# Designing a nanobody against an HPt domain

The surface this nanobody covers is helical, a mixture of leucines, tyrosines, small residues and charged side chains. It belongs to an HPt domain-containing protein from Bdellovibrionota.

Target sequence: MLILIFTRSTPISSLKNIPEELLPLIPGYLENRSKELLELRSLVSSNDLEGIKKIGHKLAGNAGSYGLPELGAIGAKLEESVIMDNINSLLNEYESLLKNYQEDISKL

Starting nanobody: QVQLQESGGGLVQAGGSLRLSCVASGRIFPSNHWVWFRQAPGKERKFVAAIRRTTLIYAESVKGRFTISRDNAKNTVHLQMNSLKPEDTAVYYCHSVDFPDFTEYWGKGTQVTVSS

The two are predicted to dock like this:
């Protein structure tokens, strides 16, 4: 793709920790996290704490690598959570973070 | 299911060299991206190097010392690490992203320890 740097602004604050070298991978990473959010909501409906813990562990381990530490923090909390109302609140935060990241990505 | 396996880690004295390899055990598209990350104890995982088609990208802290390369015929990426320093001590993780579906693969990591 031809890159014309004519209106590129400084990194948006929610994305400022993303290594520039990884920016081309971020849209796909976020799409996969949206699919995982749907999976997590399904696991809540089936009361599958082990499945939630596994996804939380992966999220905690890899989101920081992409420069998304707030998402990693949600992963760590999901990994520790055993009460579904608390898990549902975390999934709402997860959804809000994804929406904000995707809005910020669209401005690049 | 594709699995990534790192090898070549170990203990080395400062100034020494190590060559890391990462092999995919299944089908990976030739257009994939390979990325190396590293994680020092108690720290976040950080970018080290990437290869995207023919473009080579390095973190500033490793430029001139590390070289990333790939062998598509063997589904392998390498990281040649020269002039190693104690601050290079970390678990090194291999990562691959296939296109166009962005399928992600992560290795389990290999320990690199650089003694002074």

All structures and binding effects here are computed estimates that experiments would need to confirm. Residues are numbered sequentially along each chain, without an antibody numbering scheme. Each design mutates the template, the best nanobody so far, and is compared with it.

## Design 1: His95→Met and Val97→Met

In the nanobody's CDR3, His95 packs against and hydrogen-bonds to target Tyr66, which Val97 only grazes. Is this variant a weaker or stronger partner?

Prediction: Weaker, it appears.

No reliable pose emerges, and the template stays. Methionine cannot reproduce histidine's hydrogen bond, though either mutation could be responsible.

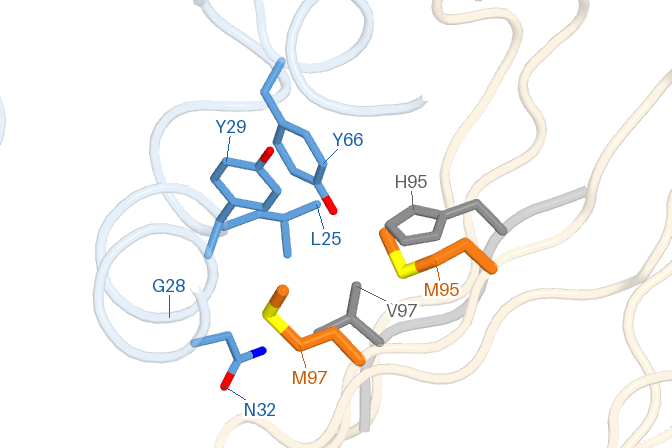
His95→Met and Val97→Met near target Leu25, Tyr29 and Tyr66, with old side chains gray, new ones orange and target residues blue. Only one of the repeated predictions is pictured each time, with dashes for its possible hydrogen bonds; some don't hold up in repeat predictions, and the text doesn't count them.

## Design 2: Val35→Tyr and Val97→Phe

Val35 in CDR1 brushes target Leu22 and Leu25, while Val97 brushes target Tyr66. How do two aromatic replacements affect recognition?

Prediction: Recognition suffers.

The complex cannot be modelled with confidence, so the pair is dropped. Two large rings added together may crowd the interface.

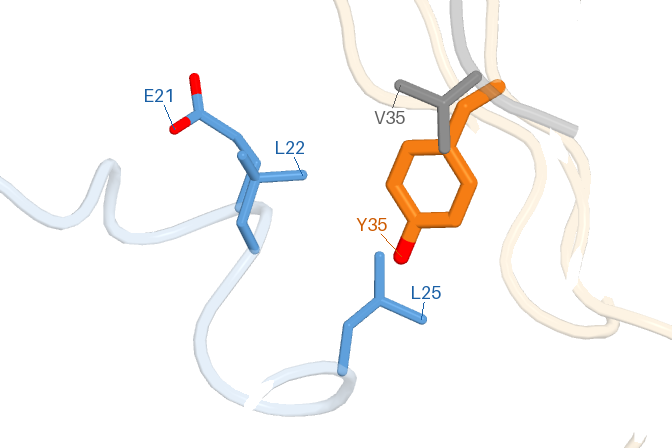
Val35→Tyr beside target Glu21, Leu22 and Leu25.

## Design 3: His33→Trp and Glu104→Ser

His33 in CDR1 rests on target Leu25. Glu104 in CDR3 packs against target Tyr29, hydrogen-bonds to Asn32 and forms a salt bridge with Arg33. What is the expected effect on binding?

Prediction: Expected to diminish binding greatly.

No trustworthy pose is found, and neither mutation is kept. Serine cannot form the salt bridge, and tryptophan may be too bulky.

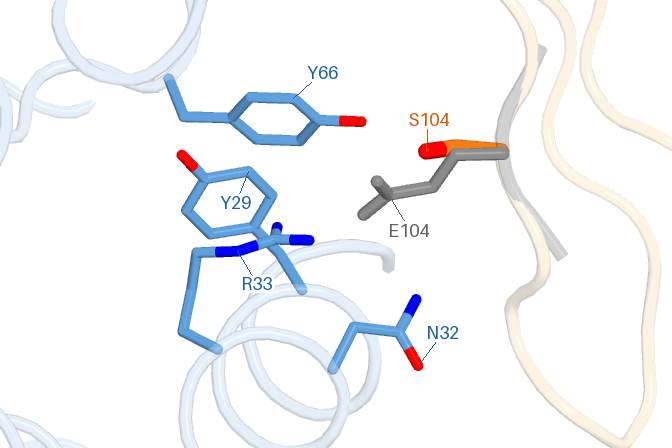
Glu104→Ser near target Tyr29, Asn32 and Arg33, with the variant overlaid on the earlier pose.

## Design 4: Tyr58→Asn and Glu104→Met

Tyr58 in CDR2 scarcely reaches target Glu21, while Glu104 engages target Tyr29, Asn32 and Arg33. How would you rate this modification?

Prediction: Harmful, most likely.

The pose is uncertain and the template stands. Methionine offers length without charge, so suspicion again falls on the salt bridge, although Asn58 may contribute.

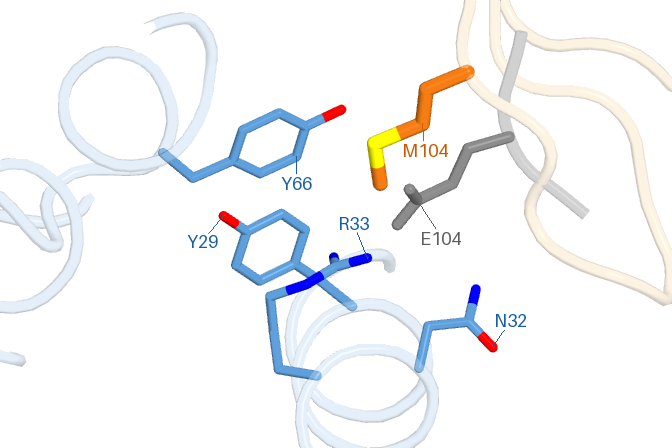
Glu104→Met beside target Tyr29, Asn32 and Arg33.

## Design 5: His33→Tyr

His33 lies against target Leu25. Would you expect tyrosine to help the nanobody engage?

Prediction: Yes, it should help.

Tyr33 keeps that contact, and framework Trp106 gains one with target Ser65. A larger, less polar ring plausibly covers the leucine better. This design becomes the template.

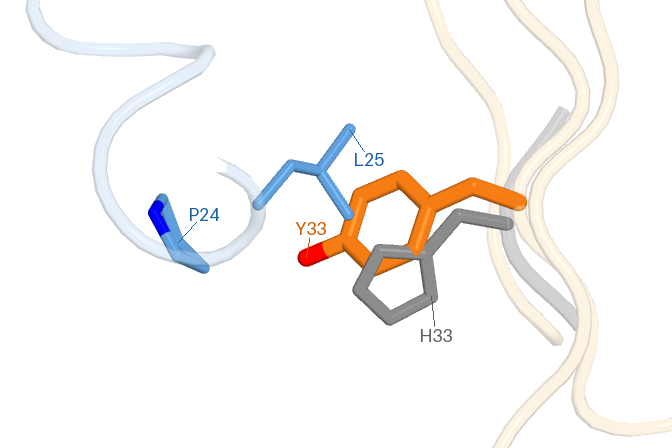
His33→Tyr beside target Pro24 and Leu25.

## Design 6: Phe102→Gly

Phe102 in CDR3 packs on target Gly28, and its backbone hydrogen-bonds to target Asn32. Where should the glycine variant rank for binding?

Prediction: Below the template.

The backbone bond survives, but the Gly28 packing disappears, and framework Phe37 loses target Leu22. In this arrangement of the loop, the ring seems useful for covering the exposed helix at Gly28. Phe102 stays.

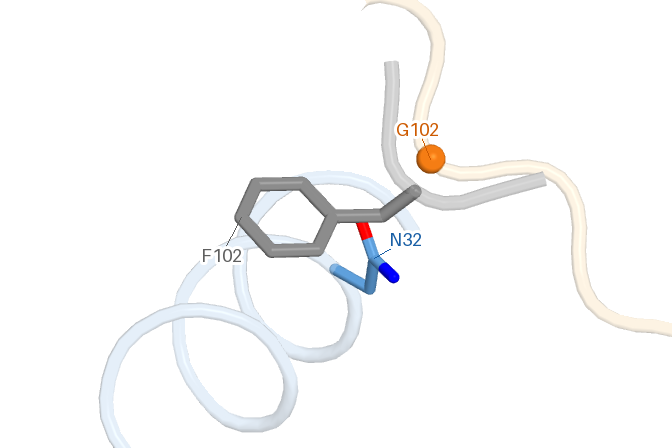
Phe102→Gly near target Asn32, with the old binder overlaid on the new pose.

## Design 7: His95→Tyr and Phe99→Trp

His95 packs and hydrogen-bonds with target Tyr66, while Phe99 in CDR3 just reaches target Leu25. Is this a weaker or stronger partner?

Prediction: Apparently neither.

Tyr95 preserves both interactions, Trp99 packs on Leu25, and the nanobody's Phe102 adds target Leu25 and Tyr29. However, framework Phe47 loses target Leu22 and Trp106 loses Tyr66. Gains and losses may cancel, and the template is unchanged.

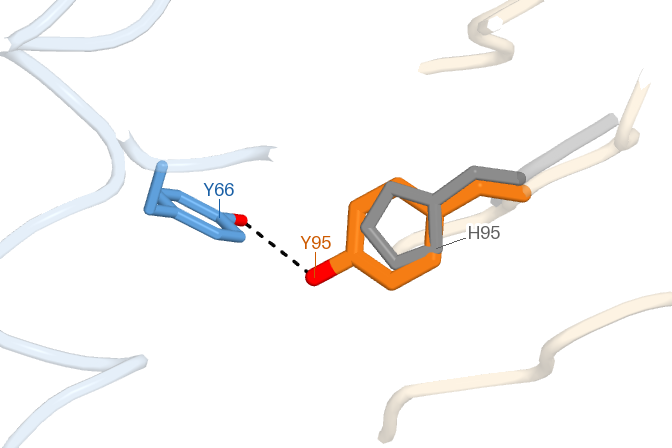
His95→Tyr beside target Tyr66.

## Design 8: His95→Trp and Glu104→Trp

His95 hydrogen-bonds to target Tyr66, and Glu104 holds target Asn32 and Arg33. What do two tryptophans do to recognition?

Prediction: Recognition suffers badly.

The variant has no dependable pose and is discarded. Swapping two polar anchors for bulky rings removes the salt bridge and probably strains the fit.

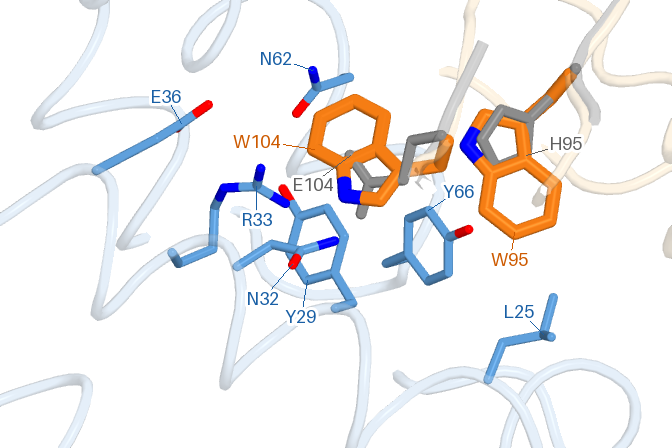
His95→Trp and Glu104→Trp near target Asn32, Arg33 and Tyr66, with the variant overlaid on the earlier pose.

## Design 9: Pro100→Lys and Asp101→Leu

Neither of these CDR3 residues touches the target consistently. What effect on binding would you expect?

Prediction: Expected to enhance binding greatly.

The new side chains make no steady contact either, but the interface shifts. The nanobody's Phe99 gains target Gly28 and Tyr29, and framework Glu60 gains a backbone hydrogen bond with target Glu21. Meanwhile Phe102 gives up its Gly28 packing and Asn32 bond, and Trp106 leaves target Tyr66.

Removing proline may free the loop to settle differently, and the more positive charge may suit the target's glutamates. Neither mutation can be credited alone, and both enter the template.

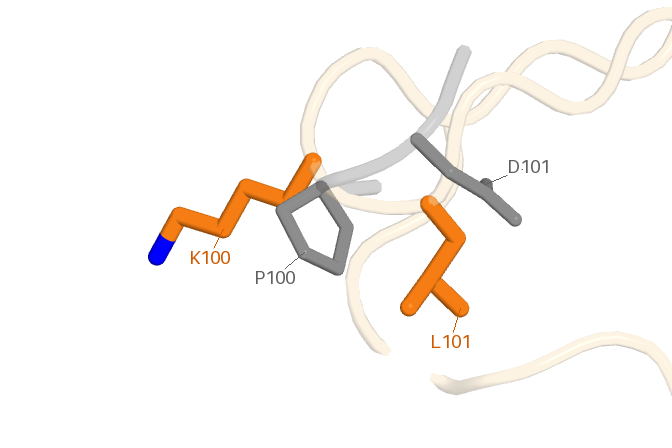
Pro100→Lys and Asp101→Leu, with the old binder overlaid on the new pose and no target residue close enough to draw.

## Design 10: Ser31→Asp and Phe99→Ser

Ser31 in CDR1 has no lasting target contact, whereas Phe99 now covers target Leu25, Gly28 and Tyr29. How would you rate this pair?

Prediction: Very harmful, most likely.

Ser99 retains only Gly28, Asp31 makes no steady contact, and the nanobody's Glu60 loses its backbone bond. Removing the ring with nothing to replace it probably leaves the patch poorly covered, though the added charge may also matter. The template stays.

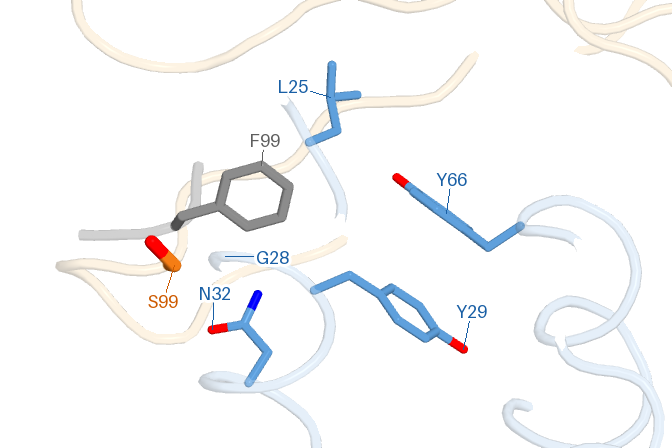
Phe99→Ser near target Leu25, Gly28 and Tyr29.

## Design 11: Phe102→Gly

In the current template, Phe102 leans on target Asn32 and Lys35. Would glycine help engagement here?

Prediction: No, engagement seems unaffected.

Gly102 merely skims those residues. Unlike in Design 6, Phe99 now covers target Gly28, which may make the ring at 102 dispensable. With nothing gained, Phe102 is retained.

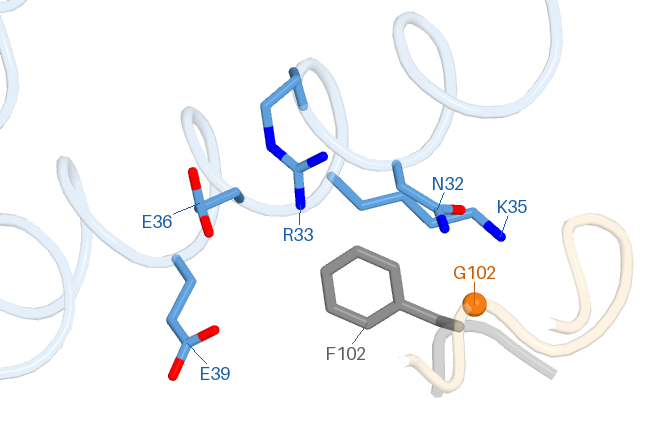
Phe102→Gly near target Asn32 and Lys35.

## Design 12: Tyr33→Ala and Ile57→Lys

Tyr33 packs on target Leu25, and Ile57 in CDR2 on target Glu21. How should this variant rank for binding?

Prediction: Far below the template.

Ala33 loses Leu25, and Lys57 touches Glu21 without forming a salt bridge. The contact changes described in Design 9 also reverse. Uncovering the leucine is a plausible cause, although the lysine's part is unresolved. Both mutations are dropped.

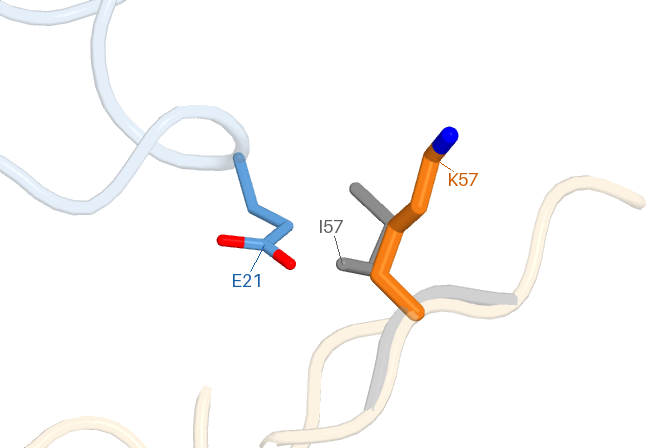
Ile57→Lys beside target Glu21, with the old binder overlaid on the new pose.

## Design 13: Phe99→Leu and Phe102→Ile

Phe99 spans target Leu25, Gly28 and Tyr29, while Phe102 meets target Asn32 and Lys35. Do aliphatic side chains make a weaker or stronger partner?

Prediction: Much weaker, it appears.

Leu99 only grazes target Pro24 and Leu25. Ile102 packs on target Glu31 and makes a backbone bond to Asn32, while the nanobody's Glu60 loses its own. Since position 102 tolerates glycine, the likelier cost is losing the flat ring over Gly28. The template holds.

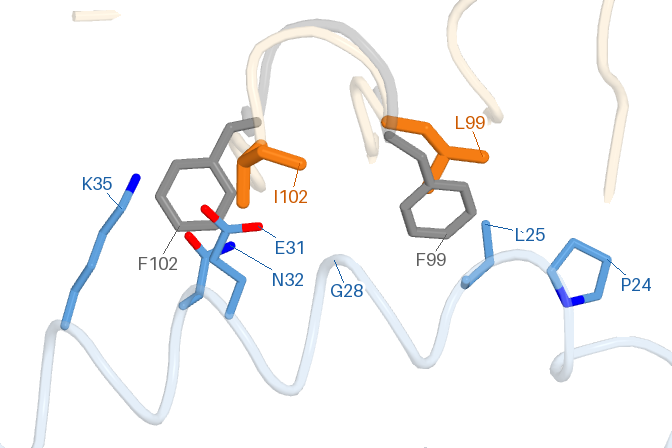
Phe99→Leu and Phe102→Ile near target Leu25, Gly28 and Asn32, with the old binder overlaid on the new pose.

## Design 14: Val97→Phe and Phe99→Ser

Val97 lightly touches target Asn32 and Tyr66, while Phe99 covers target Leu25, Gly28 and Tyr29. How does recognition respond?

Prediction: Recognition improves.

Phe97 takes over Leu25 and Gly28, and Ser99 packs on Gly28 and target Glu31. The nanobody's Val35 gains Leu25, Ile57 gains target Pro24, and Thr103 makes a backbone hydrogen bond to Asn32.

Each mutation has appeared in a poorer design with a different companion. Together they seem to relocate the ring, with serine making room for it. Both join the template.

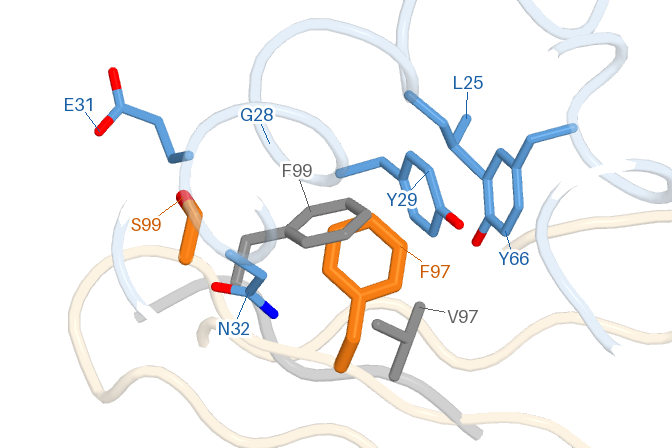
Val97→Phe and Phe99→Ser near target Leu25, Gly28 and Glu31.

## Design 15: Ile57→Tyr and Thr103→Gly

Ile57 contacts target Glu21 and Pro24, and Thr103 in CDR3 makes its backbone bond to target Asn32. What is the expected effect?

Prediction: Expected to diminish binding.

Tyr57 trades Glu21 for target Leu25, and Gly103 loses the bond. The nanobody's Ser99 gains a backbone bond to target Lys35, but Glu104 approaches the like-charged target Glu36. A looser loop and charge repulsion may outweigh the gains, so the pair is set aside.

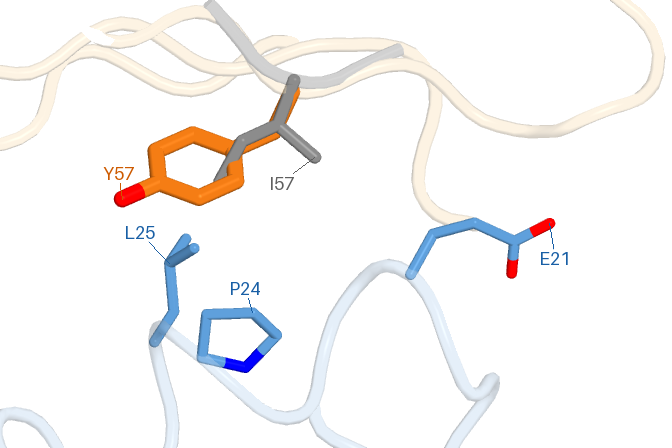
Ile57→Tyr beside target Glu21, Pro24 and Leu25.

## Design 16: Tyr33→Leu and His95→Ile

Tyr33 sits on target Leu25, and His95 packs and hydrogen-bonds with target Tyr66. How would you rate these replacements?

Prediction: Very harmful, most likely.

No convincing pose results, and the template stays. Both rings are gone and isoleucine's side chain cannot hydrogen-bond, so hydrophobicity alone seems insufficient.

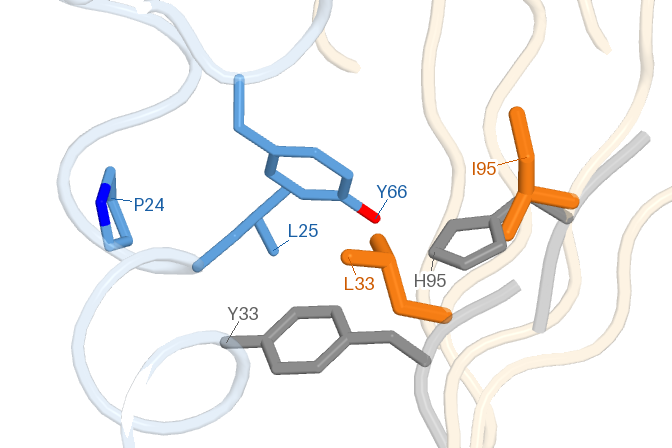
Tyr33→Leu and His95→Ile near target Pro24, Leu25 and Tyr66.

## Design 17: Phe97→Arg

Phe97 lies across target Leu25 and Gly28. Would arginine help the nanobody engage?

Prediction: No, it should hinder engagement.

Arg97 packs on Gly28 and target Asn32 but abandons Leu25, and the nanobody's Ser99 loses both its contacts. Glu104 gains packing on target Tyr29 and Trp106 a hydrogen bond to target Asn62, apparently too little compensation. This nonpolar patch seems to prefer the ring, which is kept.

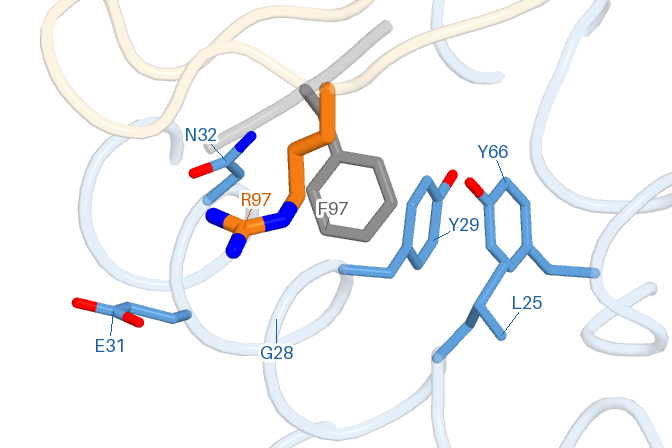
Phe97→Arg near target Leu25, Gly28 and Asn32.

## Design 18: Asp98→Glu and Ser99→Asn

In CDR3, Asp98 brushes target Asn32, and Ser99 packs on target Gly28 and Glu31. Where should this variant rank for binding?

Prediction: Below the template.

Glu98 still only brushes Asn32, while Asn99 keeps serine's contacts and adds a hydrogen bond to Glu31. The contacts do not explain the decline, and neither mutation is adopted.

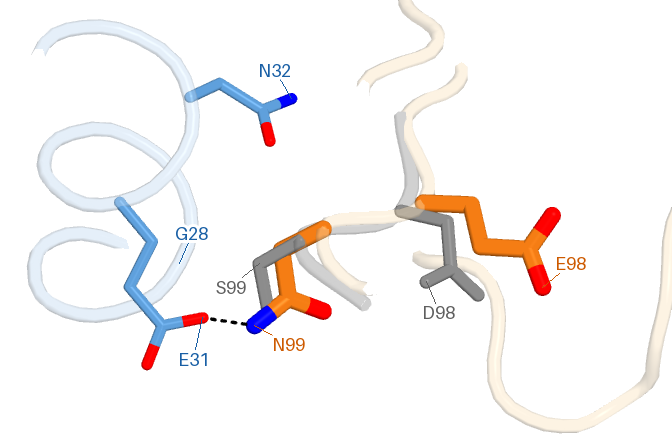
Asp98→Glu and Ser99→Asn near target Gly28, Glu31 and Asn32.

## What this target wants from a binder

Design 14 is the best overall, with a confidently modelled interface and predicted binding far better than the starting nanobody's. It carries His33→Tyr, Val97→Phe, Phe99→Ser, Pro100→Lys and Asp101→Leu.

Final nanobody: QVQLQESGGGLVQAGGSLRLSCVASGRIFPSNYWVWFRQAPGKERKFVAAIRRTTLIYAESVKGRFTISRDNAKNTVHLQMNSLKPEDTAVYYCHSFDSKLFTEYWGKGTQVTVSS

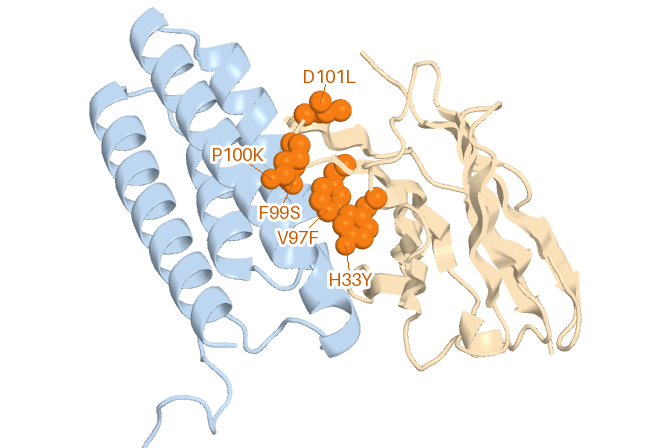
The final complex, with the target pale blue, the binder pale orange and side chains that differ from the start as orange spheres.

The predictions favor aromatic cover for target Leu25 and Gly28. The nanobody's Tyr33 and Phe97 supply it, with Val35 and Ala50 also surrounding the leucine and a small Ser99 alongside. Lys100 and Leu101 appear to help indirectly, through loop shape or charge.

They also favor keeping the polar anchors: a hydrogen-bonding ring at nanobody position 95 for target Tyr66, Glu104 for target Arg33, and Thr103's backbone bond to target Asn32. Evidence for these comes from paired mutations, so it is less direct. Around them, the nanobody's Phe47 and Ile57 cover the target's Glu21 end, while Phe37, Arg45 and Trp106 cover the stretch from Asn62 to Tyr66.

The computed outcomes argue against neutralizing position 104, putting aliphatic residues at 33 or 95, placing arginine at 97, or adding rings at 35 and 97 together. Above all, they discourage removing the ring over target Gly28 unless another takes its place.